Target, a VOC domain-containing protein: MLDHVSITVSDIAAAEKFYDAIMHALGIVKVGRRDDWLGYGERSRASYPDRVYISIRKGAKPDDAPGRHWCFKAKWQTQVDAFWDAGIAAGGSDEGAPGLRSYHTSYYAAFLRDPDGNRIEAVCHAAV

Starting binder, a nanobody: EVQLQESGGGLVQAGGSLRLSCAASGSTDGIFQSGWYRQAPGKQREVVAVIFSDGVTIYVDSVKGRFTISRDNAKNTVYLQMNSLKPEDTAVYYCNVLKADAYNTSEWGKGTLVTVSS

The predicted pose of the binder on its target:
Amino acid sequence: MLDHVSITVSDIAAAEKFYDAIMHALGIVKVGRRDDWLGYGERSRASYPDRVYISIRKGAKPDDAPGRHWCFKAKWQTQVDAFWDAGIAAGGSDEGAPGLRSYHTSYYAAFLRDPDGNRIEAVCHAAV
Amino acid sequence: EVQLQESGGGLVQAGGSLRLSCAASGSTDGIFQSGWYRQAPGKQREVVAVIFSDGVTIYVDSVKGRFTISRDNAKNTVYLQMNSLKPEDTAVYYCNVLKADAYNTSEWGKGTLVTVSS
């Protein structure tokens, strides 16, 4: 469905601290950095057309728009726990501690804001 | 299945040092993250530092440069070296371990009290 997504941040150094921490907790590889962006995951190529890539790009501080929300999949519930702990330690803000949500019977999620206030979620759908 | 025992707490004067230990026993294979947390009187428990199984560490800003988390895999023990202690560091310190498995293992120790006097 998605091939790639971009997230705007105002401070790459602060964003790098936060996104390195949460991506490490989720087992997502870091694949690049420059003064104005960070890369996580893998870019699609002709021989690998089904990859997913996330870029963190320097720009103006984003508005608090309700529809801007990025949710990452976790394989295990404890990766959702680690995402939340690591993100808070790395300069993120708590927006909802790890736990089951009412969307369906195995929706286990946690919610953070990055240093600019971007809404970031991690979810695990695996039955316990 | 995993049981944790903290030790090394006590009373220390400001500027002093303590080393906390968290010994894990039982089914310790597959621990991917260990961490130290603290709870001061009247406050919520907060993360202090985490260490991943590959050795990556993350610290909350208030302790960075003063505290060091480390792990001895042969002893199944996680340490928190606390230097330049301040009265604001007074809390009960807890360790936690996480496994990345289908059992969603998350285990907590009973806690060890650290009191920093001025």

The site is mostly helical and rich in alanine. It includes target Lys17, Ala21, His24 and Ala25, much of the stretch from Gln77 to Ala90, and the loop residue Trp76. The nanobody meets it with framework residues and all three variable loops, CDR1 to CDR3. Numbering is sequential along each chain and follows no antibody scheme.

All structures and all effects on binding here are computed, not measured. Each trial edits the parent sequence, meaning the best design so far.

Q: Binder Asp101, in CDR3, only grazes target Trp76 and Thr78. Is the D101I variant predicted to hold the target more tightly?

A: Seemingly yes, and D101I enters the parent sequence. Ile101 also makes only glancing contact. Elsewhere, binder Val60 gains packing on target Ala89 and binder Tyr103 on target Val128, while binder Ala102 loses its packing on target Trp76 and binder Asn104 its hydrogen bonds to target Gln77. The benefit may come from this resettling, or from removing a charge near the interface.

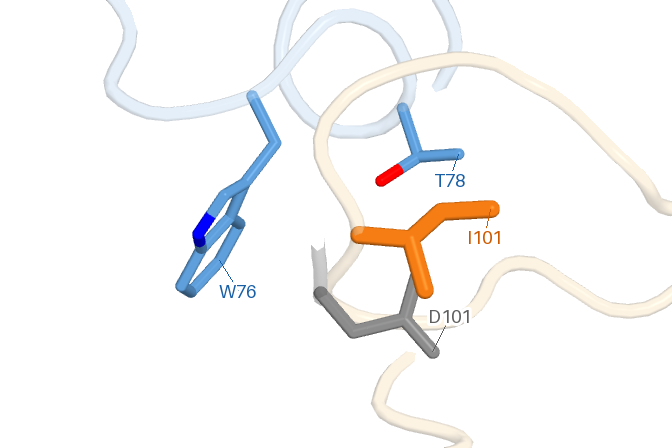
D101I beside target Trp76 and Thr78, with the old side chain gray, the new one orange and target residues blue. Throughout, dashed lines are the polar contacts of just the one model drawn; the text follows the consensus of the predictions, so the two can differ.

Q: Binder Val50, in CDR2, lightly brushes target Asp85. Is V50K a predicted gain, loss or wash?

A: A large loss, and the complex cannot be modelled reliably. Although lysine could in principle pair with target Asp85, there may be too little room here for a long, charged side chain.

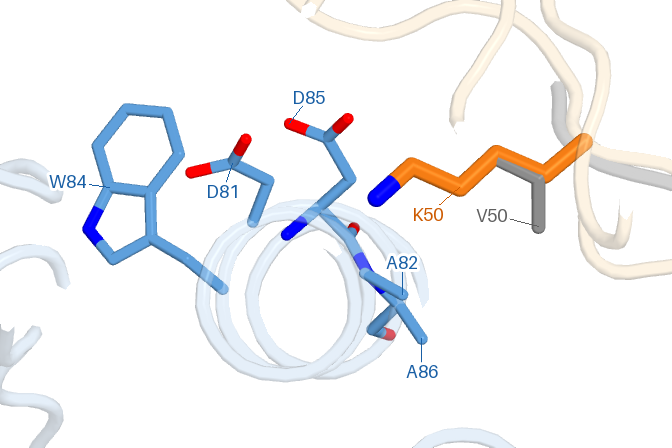
V50K laid onto the parent's pose, near target Asp81, Ala82 and Asp85.

Q: Binder Phe52, in CDR2, rests against target His24 and Ala25. What does F52K do to predicted affinity?

A: It lowers it sharply, leaving no dependable binding pose. Lysine probably cannot replace a flat, nonpolar ring lying against the helix.

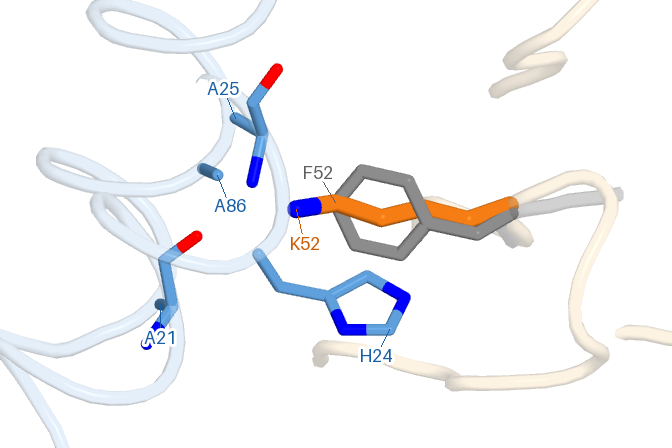
F52K laid onto the parent's pose, near target His24 and Ala25.

Q: Binder Ala100, in CDR3, sits against target Trp76. What happens to computed affinity when A100L is introduced?

A: It falls. Leu100 keeps that contact and reaches target Gln79, and binder Ala102 regains target Trp76. The added contacts do not explain the loss, though the larger side chain may strain the loop.

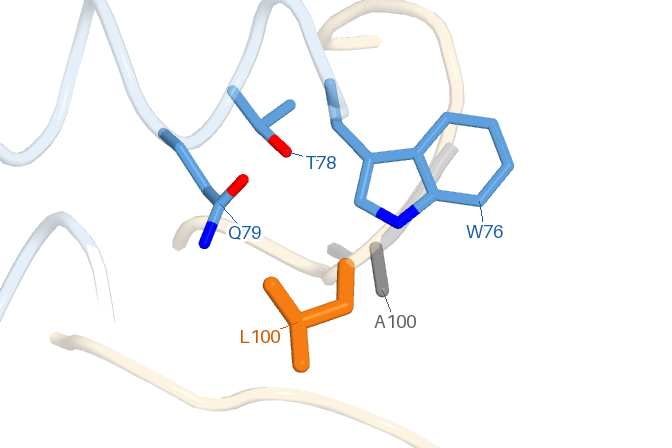
A100L with target Trp76, Thr78 and Gln79.

Q: F52V puts a small, branched side chain where binder Phe52 meets target His24 and Ala25. Is this variant expected to hold on more tightly?

A: Seemingly not; its modelled grip loosens greatly, and its placement is uncertain. Valine is nonpolar but probably too short to cover the same surface.

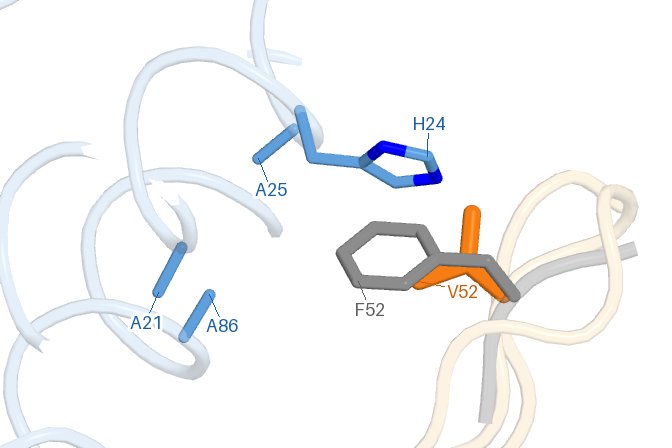
F52V superimposed on the parent's pose, with target Ala21, His24 and Ala25.

Q: F52E swaps that same ring, beside target His24 and Ala25, for an acid. Gain, loss or wash in the prediction?

A: A large loss, with no trustworthy pose. Glutamate likely gives up the ring's packing while pushing a charge into an alanine-rich patch.

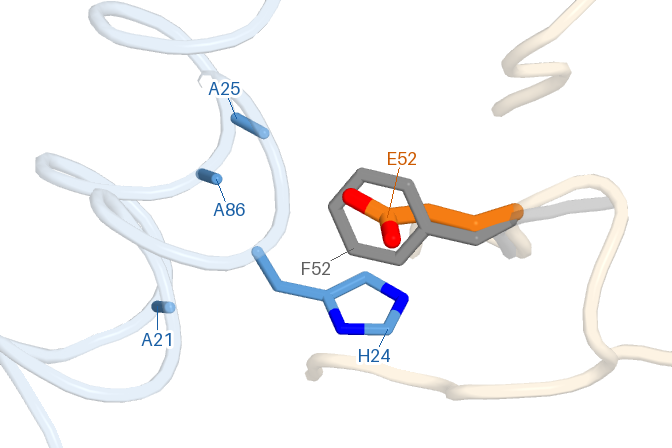
F52E laid onto the parent's pose, with target His24, Ala25 and Ala86.

Q: Binder Leu98, in CDR3, lies against target Thr78, Asp81 and Ala82. What does L98K do to predicted affinity?

A: It raises it, and L98K joins the parent sequence. Lys98 packs against target Asp81 and Ala82 and forms a salt bridge with Asp85. Its hydrocarbon stem seems to do much of leucine's job, while its positive tip suits the acidic neighbours.

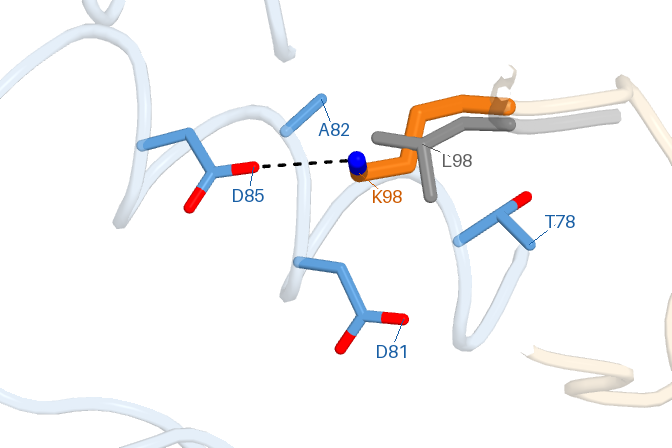
L98K with target Thr78, Asp81, Ala82 and Asp85.

Q: Binder Asn104, in CDR3, now contacts target Gln77 and hydrogen-bonds to target Tyr108. What happens to computed affinity with N104D?

A: It falls. Asp104 loses both contacts and merely skims target Thr78. The likely cost is the missing amide, which can donate hydrogen bonds where a carboxylate cannot.

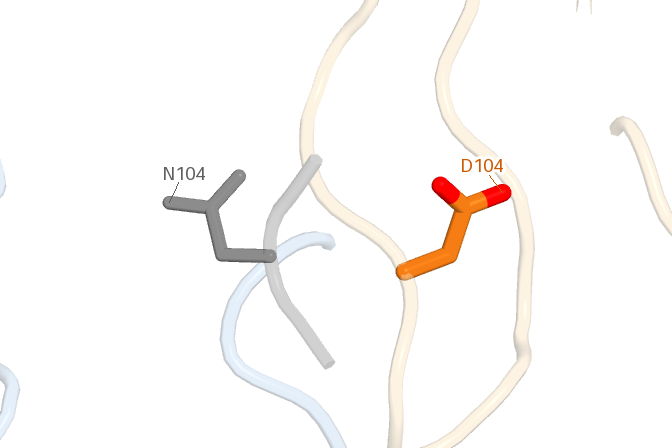
N104D, with the parent laid onto the new pose and no target residue close enough to draw.

Q: Binder Ala102, in CDR3, just brushes target Trp76, Gln77 and Val128. Is the A102R variant predicted to hold on more tightly?

A: Seemingly not; its modelled grip stays similar, and the edit is not kept. Arg102 only grazes target Trp76, so its charge probably stays in solvent.

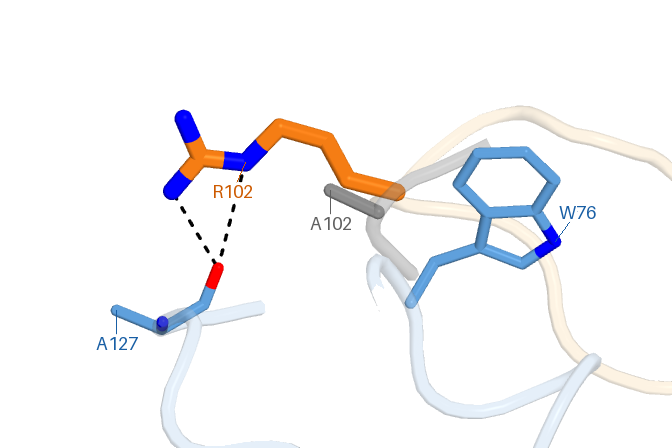
A102R with target Trp76 and Ala127.

Q: F52L replaces binder Phe52, on target His24 and Ala25, with a sizeable aliphatic side chain. Predicted gain, loss or wash?

A: A large loss, and no reliable pose emerges. Nonpolar bulk is apparently not enough, which suggests that the flat aromatic shape matters.

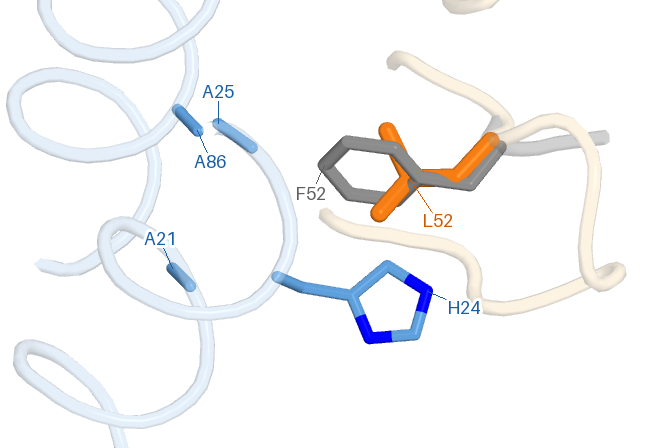
F52L superimposed on the parent's pose, near target His24 and Ala25.

Q: F52W enlarges the binder ring that covers target His24 and Ala25. What does it do to predicted affinity?

A: It lowers it, though less than the nonaromatic replacements do. Trp52 keeps both contacts and adds target Ala82, and binder Lys98 gains target Thr78. However, binder Ile58 and Val60 lose target Ala90 and Ala89, respectively. The larger ring may lever these neighbours away.

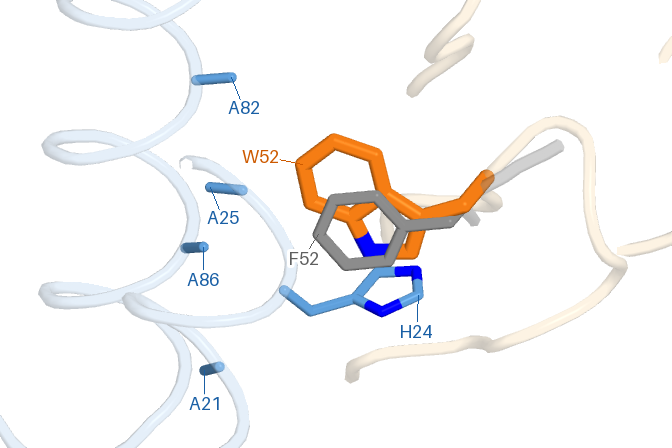
F52W with target His24, Ala25 and Ala82.

Q: Binder Tyr103, in CDR3, leans on target Val128. What happens to computed affinity when Y103S is introduced?

A: It holds steady, and the parent sequence stays. Ser103 has no consistent target contact, so touching the end of the target chain seems to be worth little.

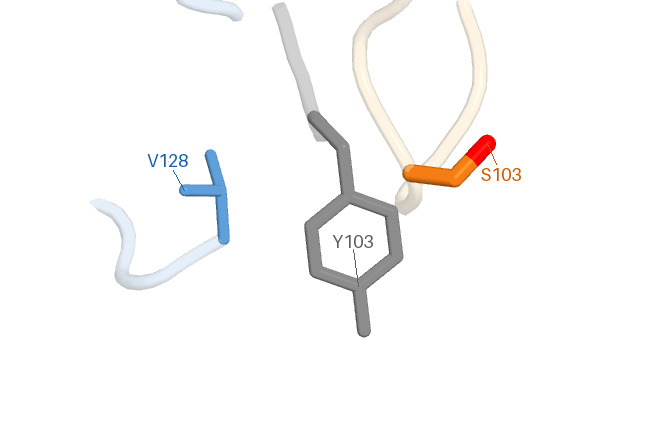
Y103S with target Val128.

Q: Binder Ile101 makes only faint contact with target Trp76 and Thr78. Is the I101V variant expected to hold on more tightly?

A: Seemingly not; its predicted grip is similar, so Ile101 remains. Val101 skims the same residues, suggesting that isoleucine's extra carbon contributes little.

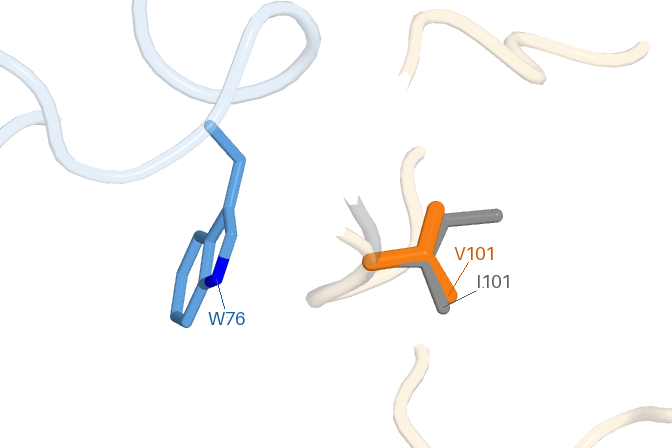
I101V with target Trp76.

Q: Binder Gln33, in CDR1, sits against target Ala82. Is Q33L a computed gain, loss or wash?

A: A gain, and Q33L passes into the parent sequence. Leu33 keeps the contact, and binder Ile101 now settles against target Trp76. Leucine probably suits the alanine's methyl group better than a polar amide does.

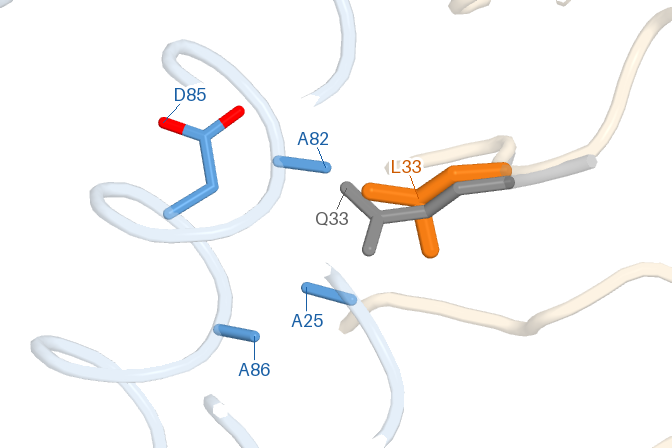
Q33L with target Ala25, Ala82, Asp85 and Ala86.

Q: Binder Phe32, in CDR1, spans target Trp76, Thr78, Gln79 and Ala82. What does F32Y do to predicted affinity?

A: It lowers it. Tyr32 hydrogen-bonds to the backbone of target His24 and Ala25 and touches Ala25 and Ala82, but gives up Trp76, Thr78 and Gln79. Satisfying the hydroxyl appears to draw the ring away from more valuable packing.

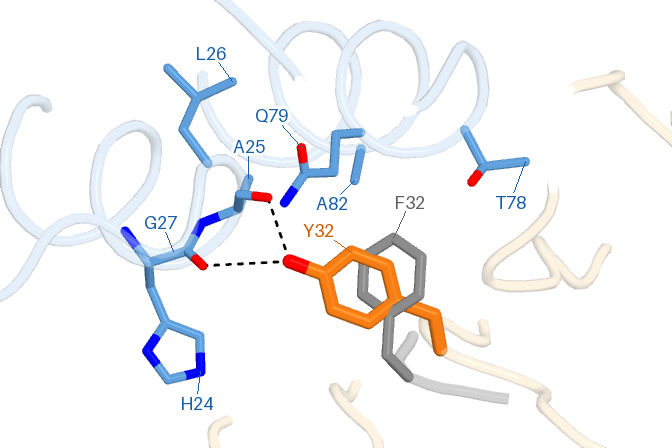
F32Y with target His24, Ala25, Thr78, Gln79 and Ala82.

Q: Y103V shortens binder Tyr103, which rests on target Val128. What happens to computed affinity?

A: It holds steady, and the edit is not carried forward. Val103 preserves the contact, yet serine fares similarly without it, so this position seems tolerant.

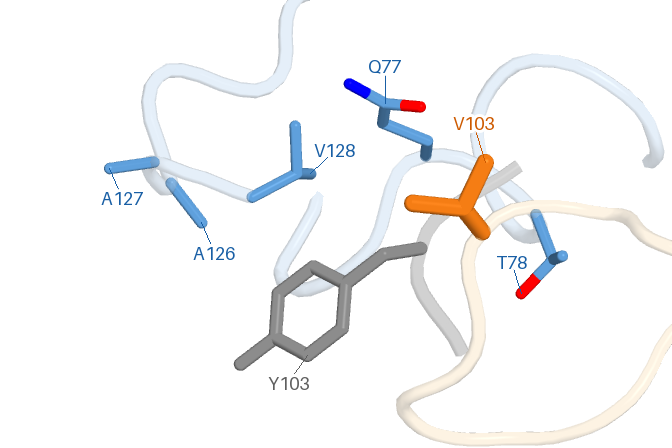
Y103V with target Gln77, Thr78 and Val128.

Q: Binder Asn104 now only brushes target Gln77 and Asp81. Is the N104Y variant predicted to hold on more tightly?

A: Seemingly not; its modelled grip loosens. Tyr104 scarcely reaches target Thr78, and binder Ile101 loses its packing on target Trp76. Since aspartate also does worse, asparagine may help position CDR3.

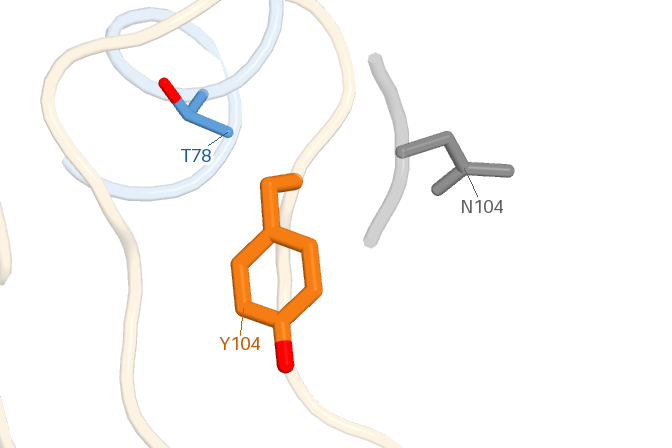
N104Y near target Thr78, with the parent laid onto the new pose.

The best design carries Q33L/L98K/D101I and is predicted to bind far better than the starting nanobody.

Its sequence: EVQLQESGGGLVQAGGSLRLSCAASGSTDGIFLSGWYRQAPGKQREVVAVIFSDGVTIYVDSVKGRFTISRDNAKNTVYLQMNSLKPEDTAVYYCNVKKAIAYNTSEWGKGTLVTVSS

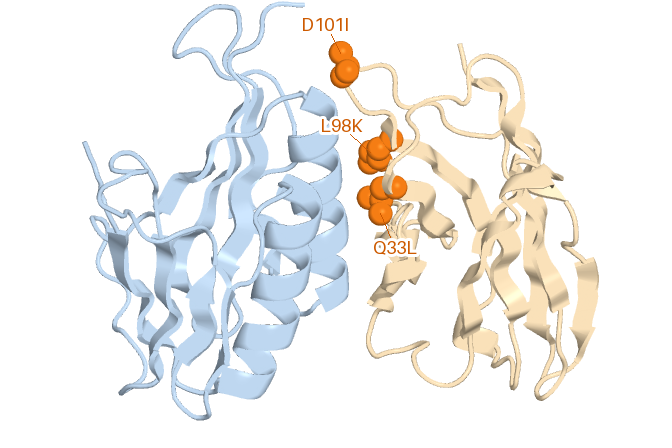
The final complex, with the target pale blue, the binder pale orange and the Q33L/L98K/D101I side chains as orange spheres.

Against this target, the predictions favor closely fitted nonpolar side chains over the alanine-rich helices. Binder Phe52 on target His24 and Ala25 outperforms every replacement tried, and binder position 32 prefers phenylalanine to tyrosine. Leucine at binder position 33 suits target Ala82, while lysine at 98 supplies both packing and a countercharge for target Asp85. Near target Trp76 and Gln77, the binder does best with alanine at 100, isoleucine or valine at 101, and asparagine at 104. Its positions 102 and 103 tolerate the edits tried.

Other modelled contacts go untested. Binder Val47, Ile58 and Val60 cover the area around target Ala89, and binder Asp54 and Val56 meet target His24. Binder Tyr37 hydrogen-bonds to target Asp85, the backbone of binder Lys99 bonds to target Thr78, and binder Asp61 pairs with target Lys17.

The predictions argue most strongly against removing the aromatic ring at binder position 52 or placing lysine at 50. They also disfavor the larger side chains tried at 32, 52, 100 and 104, even where those add contacts or hydrogen bonds.